Student: What is the target?

Tutor: A response regulator, or possibly one domain of it, from an unclassified Sphingomonas. The site consists of helical surfaces and an adjoining loop.

Student: Here is the target sequence: MKPPVSANPAGWSATATGAPRAVIVEPEDSVRRSLQLMLQGLRFAVRSFGGVALANAYARDAHVLLLAEGVFDIGGRALLSVLRESQWQGRAILVAGSPRTALAESADSAGFAAVLAKPVGRLDLLSALAKRF

And the starting nanobody: EVQLVESGGGVVQPGGSLRLSCAASGSIKNIYASAWYRQAPGKQRELVALIFSEGVTISADSVKGRFTISRVNAKDTVYLQMNSLRPEDTALYYCYMAEKIGRSYSKYWGQGTLVTVSS

The predicted pose of the binder on its target:
């Protein structure tokens, strides 16, 4: 897959300086695009990726990290661990295939502030963002 | 039937260096990521460093500037160069590899190699 087009020279979407920043790591293209559009509509500066490797350069600067369950054991856990070790103050949100997966049911202990089960609706996303944002 | 075999552990004085290596005993066609984890006595296993097939790395802050993860090309071998070792680096070091198989991943762990840093 070709990388998504960045509209911002600093690698973030074209919103005002000081906008909250979100990073999305989601292998499924349709879900990733839907999440990006919803967050952009909420005035986030958004970077979205199919995998952890490219997201790694942007995650420390993010206020919100949406991390797909499917990448957790292939780099996502490592990324979140390093962010927490570095005193990252952002919020990690798990994007899971259902609310009943083992990771979704233990998301808090794995370091996630919220869980979004697919299919992700706008209201569910707002609720996840509102808790301590 | 892939097994990961770590080597290079041992006893070293503070400030010393060690190089860990990890080789797969079988064929892994498409390594997506390789990593080193460690577990000190009475502690949880923690990430030391991870390297993706593209060469991007993630390292724990506690080891940045001292430890370097690397791999030989797209091979089944990963290394951890450990410099400026400290007593708190004493742990059992585990190799990890993730192989991409279609849309799925196979995950492999080694048995561990002991690193002891003491005077």
């Amino acid at each position: 897959m070709k990388p998504p087009v960045s509209a911002n020279p600093a690698g973030w979407s074209a919103t005002a300086t000081g906008a909250p920043r979100a990073v999305i790591v989601e292998p499924e293209d349709s879900v990733r695009r839907s999440l990006q559009l919803m967050l952009q509509g909420l005035r986030f500066a958004v970077r979205s990726f199919g995998g952890v490797a490219l997201a790694n350069a942007y995650a420390r600067d993010a206020h919100v990290l949406l991390l797909a369950e499917g990448v957790f054991d292939i780099g996502g856990r490592a990324l979140l661990s390093v962010l927490r070790e570095s005193q990252w103050q952002g919020r990690a949100i798990l994007v899971a295939g259902s609310p009943r997966t083992a990771l979704a049911e233990s998301a808090d202990s794995a370091g996630f502030a919220a869980v979004l089960a697919k299919p992700v609706g706008r209201l569910d996303l707002l609720s996840a963002l509102a808790k301590r944002f | 039937e892939v097994q990961l075999v770590e080597s290079g552990g041992g006893v070293v004085q503070p400030g010393g260096s060690l190089r860990l290596s990890c080789a797969a005993s079988g064929s892994i066609k498409n390594i997506y990521a390789s990593a080193w984890y460690r577990q000190a006595p009475g502690k949880q296993r923690e990430l030391v460093a991870l390297i993706f097939s593209e060469g991007v790395t993630i390292s724990a802050d506690s080891v940045k500037g001292r430890f370097t993860i690397s791999r030989v090309n797209a091979k089944d071998t990963v290394y951890l160069q450990m410099n400026s070792l400290r007593p708190e680096d004493t742990a059992l070091y585990y190799c990890y590899m993730a192989e991409k198989i279609g849309r799925s991943y196979s995950k492999y762990w080694g048995q561990g190699t002991l690193v002891t840093v003491s005077s």

Numbering is sequential along each chain, with no antibody scheme. How do they meet?

Tutor: Every structure and outcome here is computed rather than measured. The nanobody's CDR2 lies across target V52, A53, N56, A78, L79 and V82. CDR1 and CDR3 meet the target loop at D73 and I74, while the framework reaches target A78 and E85. Mutations are all in the nanobody, and each mutant is compared with the baseline, the best design so far.

Student: What does Y32N/A98G/Y105F do?

Tutor: It ranks far lower. Y32 in CDR1 and Y105 in CDR3 rest against target I74, which A98 grazes, but the mutant has no reliable placement. Stripping carbon from around that hydrophobic side chain may be responsible.

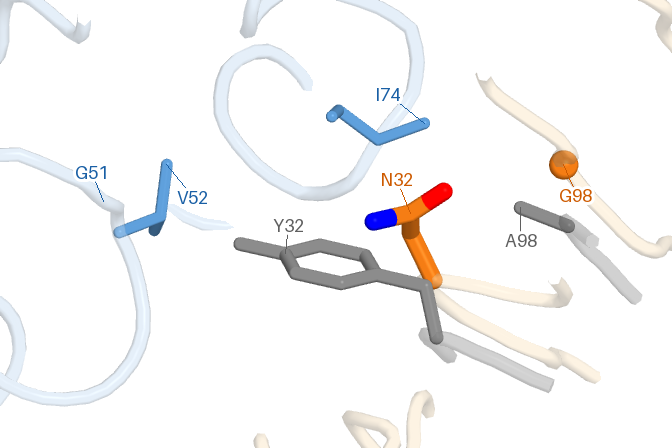
Y32N and A98G near target G51, V52 and I74, with old side chains gray, new ones orange and target residues blue. In every panel, a dashed line is a polar contact in that particular model; a bond that most other predictions lack is treated as absent in the text.

Student: And Y32L/V56A/K107N?

Tutor: Predicted affinity decreases sharply, and the binding mode becomes uncertain. Besides changing a neighbor of target I74, it shortens V56, which covers target A53, and removes the charge behind K107's salt bridge to target D73. Any of these could matter.

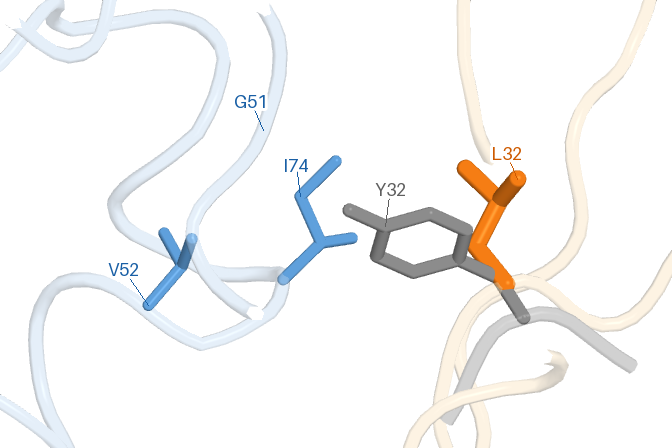
Y32L with target G51, V52 and I74.

Student: How about T57I/R103K?

Tutor: It ranks higher and becomes the baseline. In CDR2, T57 makes a backbone hydrogen bond to target N56, whereas I57 only brushes it. Position 103 in CDR3 has no consistent target contact with either side chain. The contacts don't explain the gain.

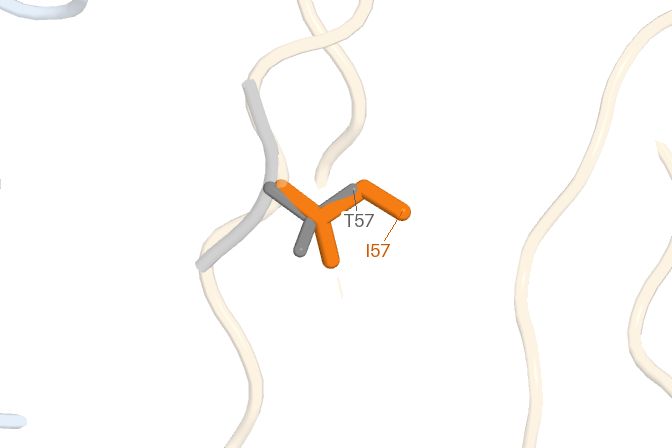
T57I, with no target residue near enough to draw.

Student: What happens with Y32N/I57T/A98G?

Tutor: It is far inferior by the score, with no dependable pose. Position 57 reverts, and Y32N/A98G again thins the cover over target I74. Y105 is intact here, so the first mutant may well have suffered even without Y105F.

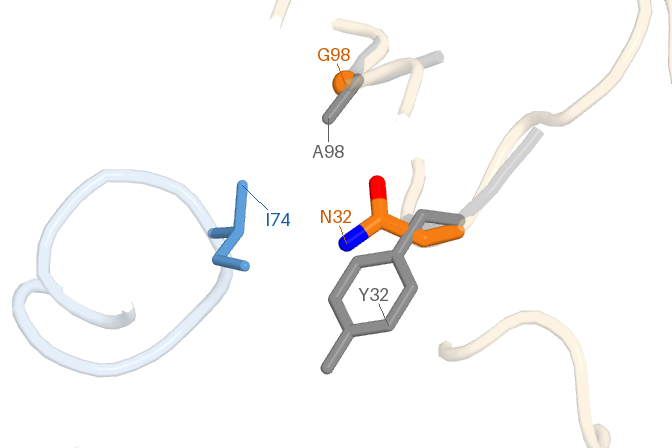
Y32N and A98G near target I74, overlaid on the baseline pose.

Student: What about Y32R/L50V/V56I?

Tutor: This is predicted to weaken binding greatly, leaving the complex ill-defined. Arginine brings charge beside hydrophobic target I74. In CDR2, L50 shrinks where it skims target G75 and A78, and V56 grows against target A53. The effects can't be separated.

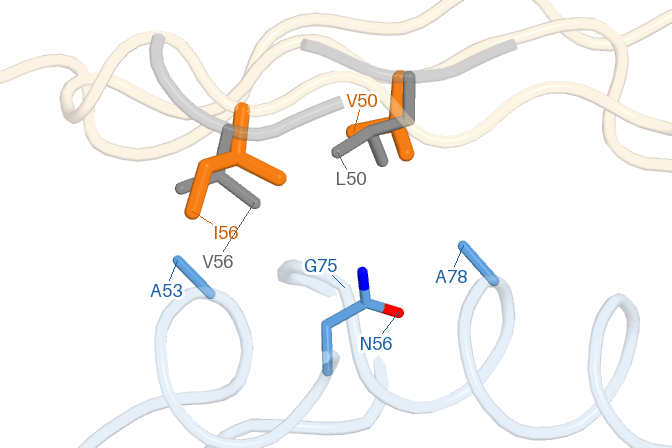
V56I and L50V with target A53, N56, G75 and A78.

Student: How does Y32S/F52L fare?

Tutor: It ranks lower. S32 still meets target I74, and L52 keeps target V52 and A53 but loses the phenyl ring's contact with target G75. Nanobody A33, L50 and V56 settle against target I74, G75 and N56 respectively, apparently without making up for the lost aromatic surface.

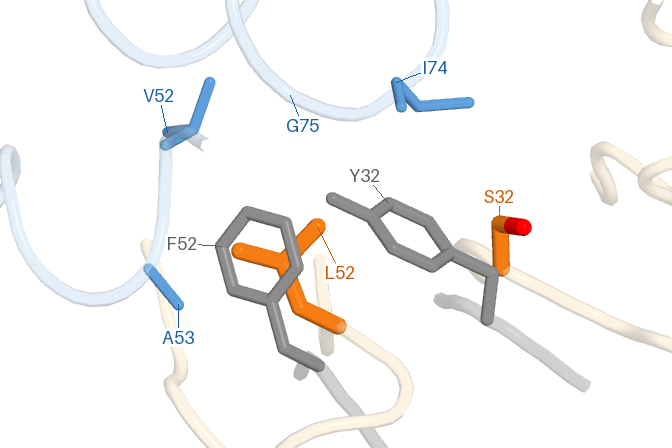
F52L and Y32S with target V52, A53, I74 and G75.

Student: And Y32L/S59T/A98S?

Tutor: Predicted affinity decreases steeply, and no trustworthy pose emerges. Positions 32 and 98 border target I74, where a serine hydroxyl may fit poorly, while threonine adds a branch where S59 grazes target V82. The culprit is unclear.

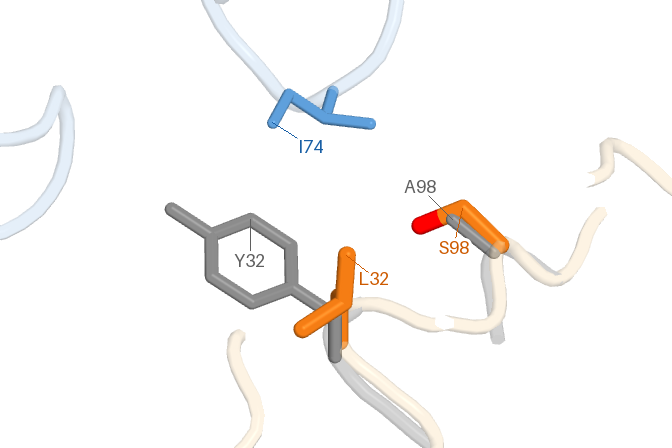
Y32L and A98S near target I74, overlaid on the baseline pose.

Student: What does L50R/Y105K/K107E give?

Tutor: A far lower rank, with the docking unresolved. Charges replace L50, near target G75 and A78, and Y105, against target I74. Glutamate at 107 would also face target D73 with a like charge, probably turning a salt bridge into repulsion.

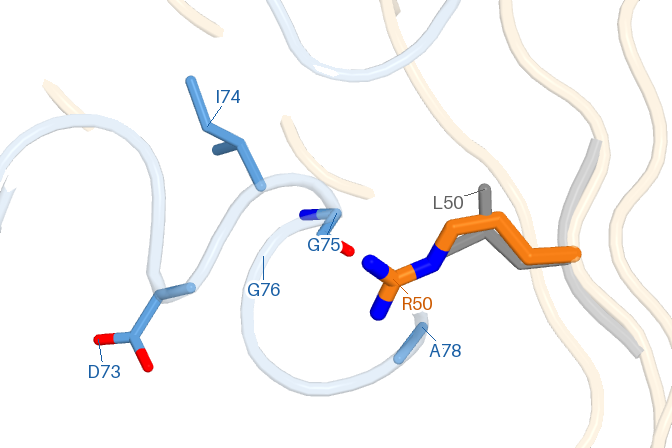
L50R with target D73, I74, G75, G76 and A78, overlaid on the baseline pose.

Student: How about Y32V/S59F?

Tutor: It is inferior by the score. V32 no longer holds contact with target I74, and F59, despite its bulk, only skims target V82 as serine did. It seems to give up packing and gain nothing.

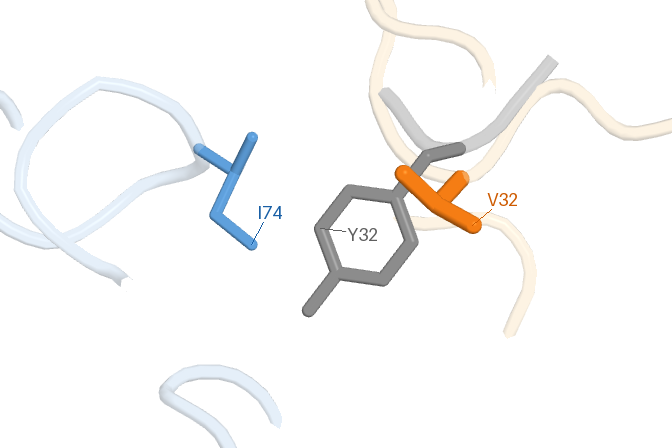
Y32V beside target I74.

Student: What about S59R/Y105K?

Tutor: Binding is predicted to weaken greatly, and the placement becomes unreliable. Arginine arrives near target V82, and lysine replaces the ring lying against target I74. Both target residues are hydrophobic, so charged partners may suit them poorly.

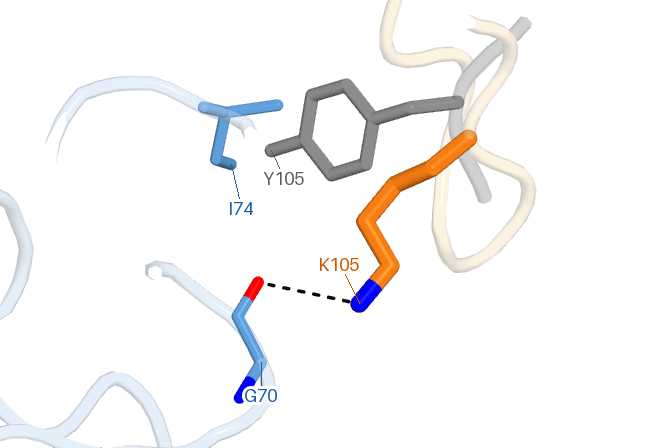
Y105K with target G70 and I74.

Student: And K29S/Y32L/S104G?

Tutor: Predicted affinity increases, making this the baseline. L32 keeps the contact with target I74, while positions 29 and 104 have no lasting target contact before or after. Y105 now also leans on target D73 and hydrogen-bonds to it. Perhaps the flexible glycine next door lets it settle, though no mutation is isolated. Leucine at 32 is evidently tolerated here, which casts suspicion on its earlier companions.

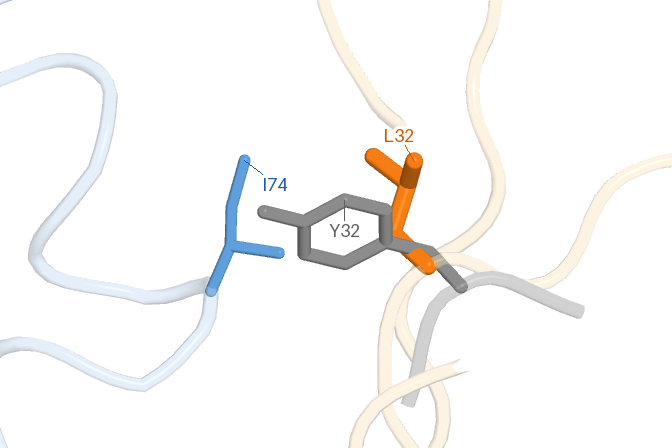
Y32L beside target I74.

Student: What happens with F52Y/S59G/Y105F?

Tutor: It ranks much lower, without a convincing pose. Phenylalanine at 105 lacks the hydroxyl to bond with target D73. Position 52 gains a hydroxyl, possibly awkward among nonpolar target V52, A53 and G75, and glycine near target V82 may loosen the backbone.

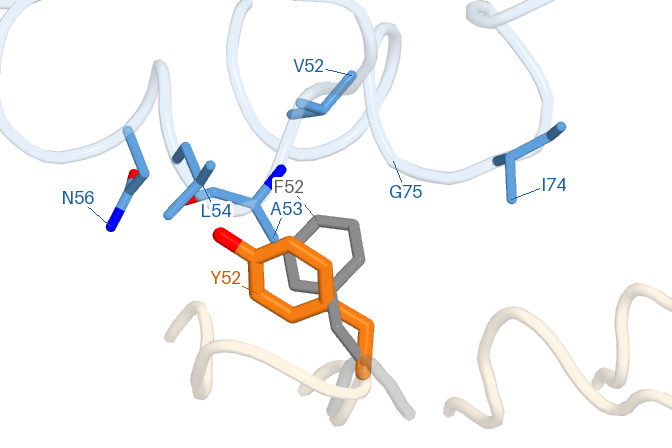
F52Y with target V52, A53, L54, N56, I74 and G75, overlaid on the baseline pose.

Student: How does Y96L/Y105H do?

Tutor: It is far inferior by the score, and its orientation is uncertain. Y96 in CDR3 hydrogen-bonds to the backbone of target D73, which a leucine side chain cannot do. Histidine is shorter and more polar than Y105, so it may serve target D73 and I74 less well.

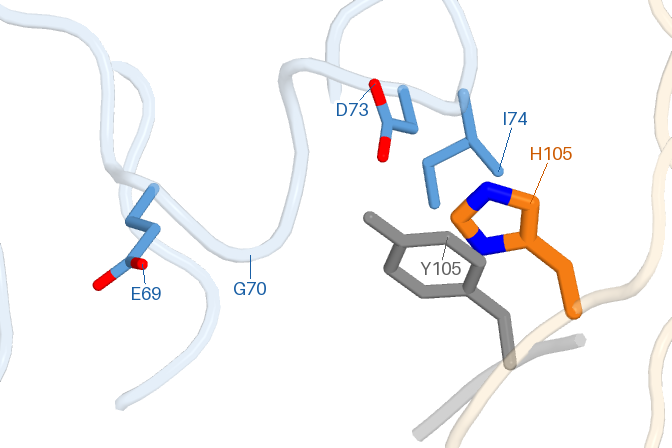
Y105H with target E69, G70, D73 and I74.

Student: And I58P/Y105F?

Tutor: Predicted affinity decreases heavily, and no clear arrangement remains. I58 in CDR2 nestles among target N56, A78, L79 and V82. Proline could both underfill that spot and distort the backbone, while Y105F again removes the hydroxyl facing target D73.

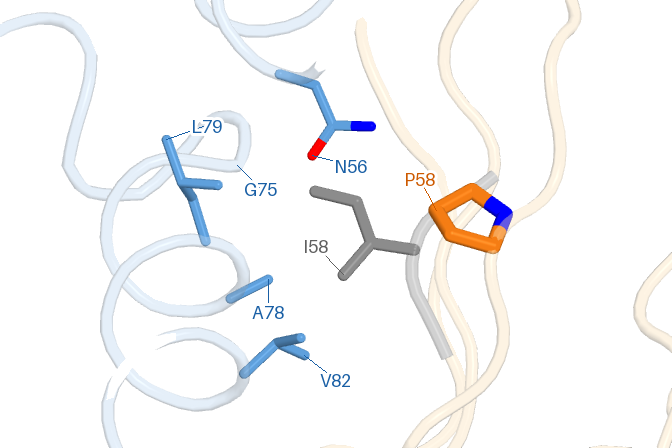
I58P with target N56, G75, A78, L79 and V82, overlaid on the baseline pose.

Student: What about I58V/Y96E?

Tutor: It ranks far lower, with no settled binding mode. Valine offers one carbon less to the patch around target L79. Glutamate trades Y96's hydrogen bond donor for a negative charge near target D73. Either could hurt.

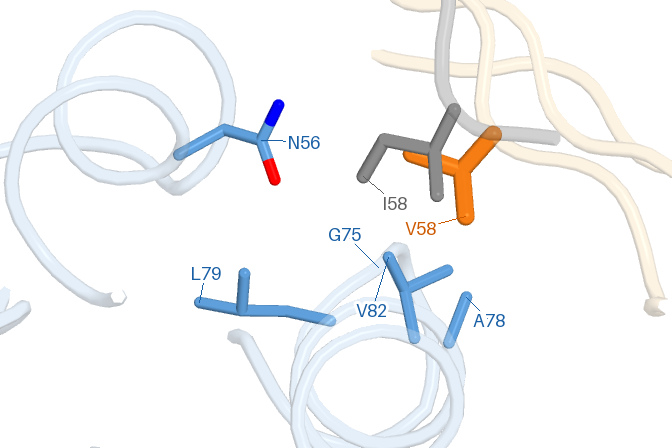
I58V with target N56, G75, A78, L79 and V82.

Student: What does L50I/Y96N do?

Tutor: It is predicted to weaken binding substantially. L50 sits against target A78, but I50 only grazes target G75 and A78, and nanobody I58 loses its A78 contact too. N96 loses the bond to target D73's backbone, probably because asparagine is too short.

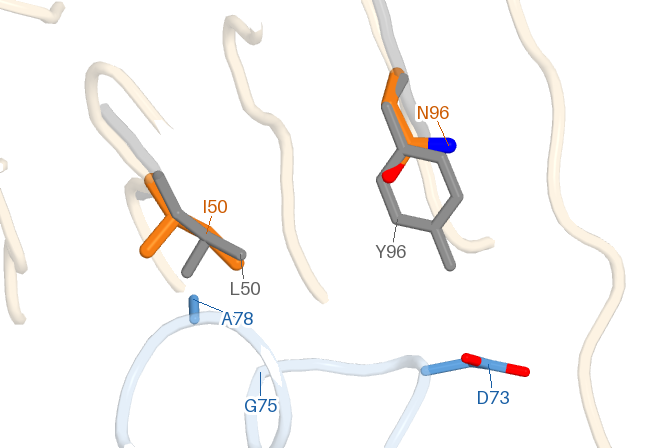
L50I and Y96N with target D73, G75 and A78.

Student: And L32N/E54S/Y105F?

Tutor: It is much inferior by the score. N32 merely brushes target I74, which leucine rests against, and position 54 in CDR2 skims target A53 either way. F105 keeps target I74 but loses both the hydrogen bond and the packing with target D73. A looser grip on that loop is the likely reason.

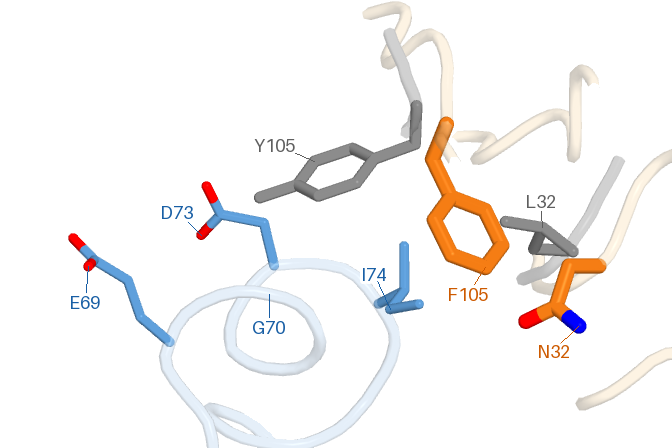
Y105F and L32N with target E69, G70, D73 and I74.

Student: Which design is best overall?

Tutor: The one carrying K29S/Y32L/T57I/R103K/S104G. It ranks far higher than the start, and its predicted interface is moderately confident. Its sequence is: EVQLVESGGGVVQPGGSLRLSCAASGSISNILASAWYRQAPGKQRELVALIFSEGVIISADSVKGRFTISRVNAKDTVYLQMNSLRPEDTALYYCYMAEKIGKGYSKYWGQGTLVTVSS

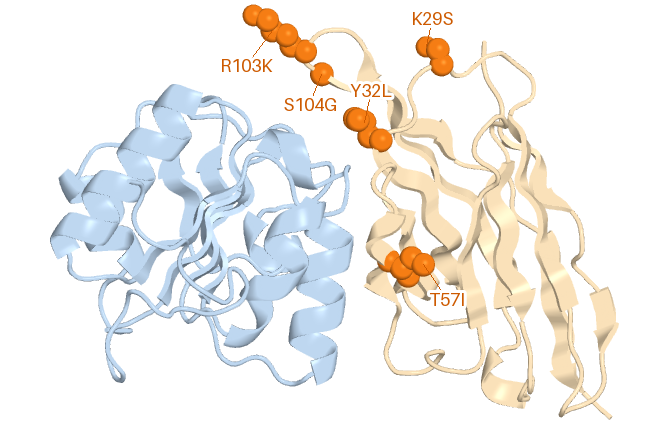
The whole final complex, target pale blue and nanobody pale orange, with side chains that differ from the start as orange spheres.

Student: So what does this target want from a binder?

Tutor: Mutations always came in groups, so single-position preferences are inferences. At target D73, the predictions favor long hydrogen bond donors and a positive charge: nanobody Y96 to its backbone, Y105 alongside it and K107 in a salt bridge. At target I74, they favor nonpolar cover from L32, A98 and the Y105 ring.

On the helices, they favor hydrophobic side chains: nanobody F52 over target V52, A53 and G75; V56 against target A53 and N56; L47 and L50 on target A78; and I58 among target N56, A78, L79 and V82. Nanobody D61 adds a backbone hydrogen bond to target E85, despite their like charges.

The predictions argue against acids near target D73, charged or small polar groups around target I74, replacing nanobody Y96 or Y105, and trimming nanobody F52 or I58.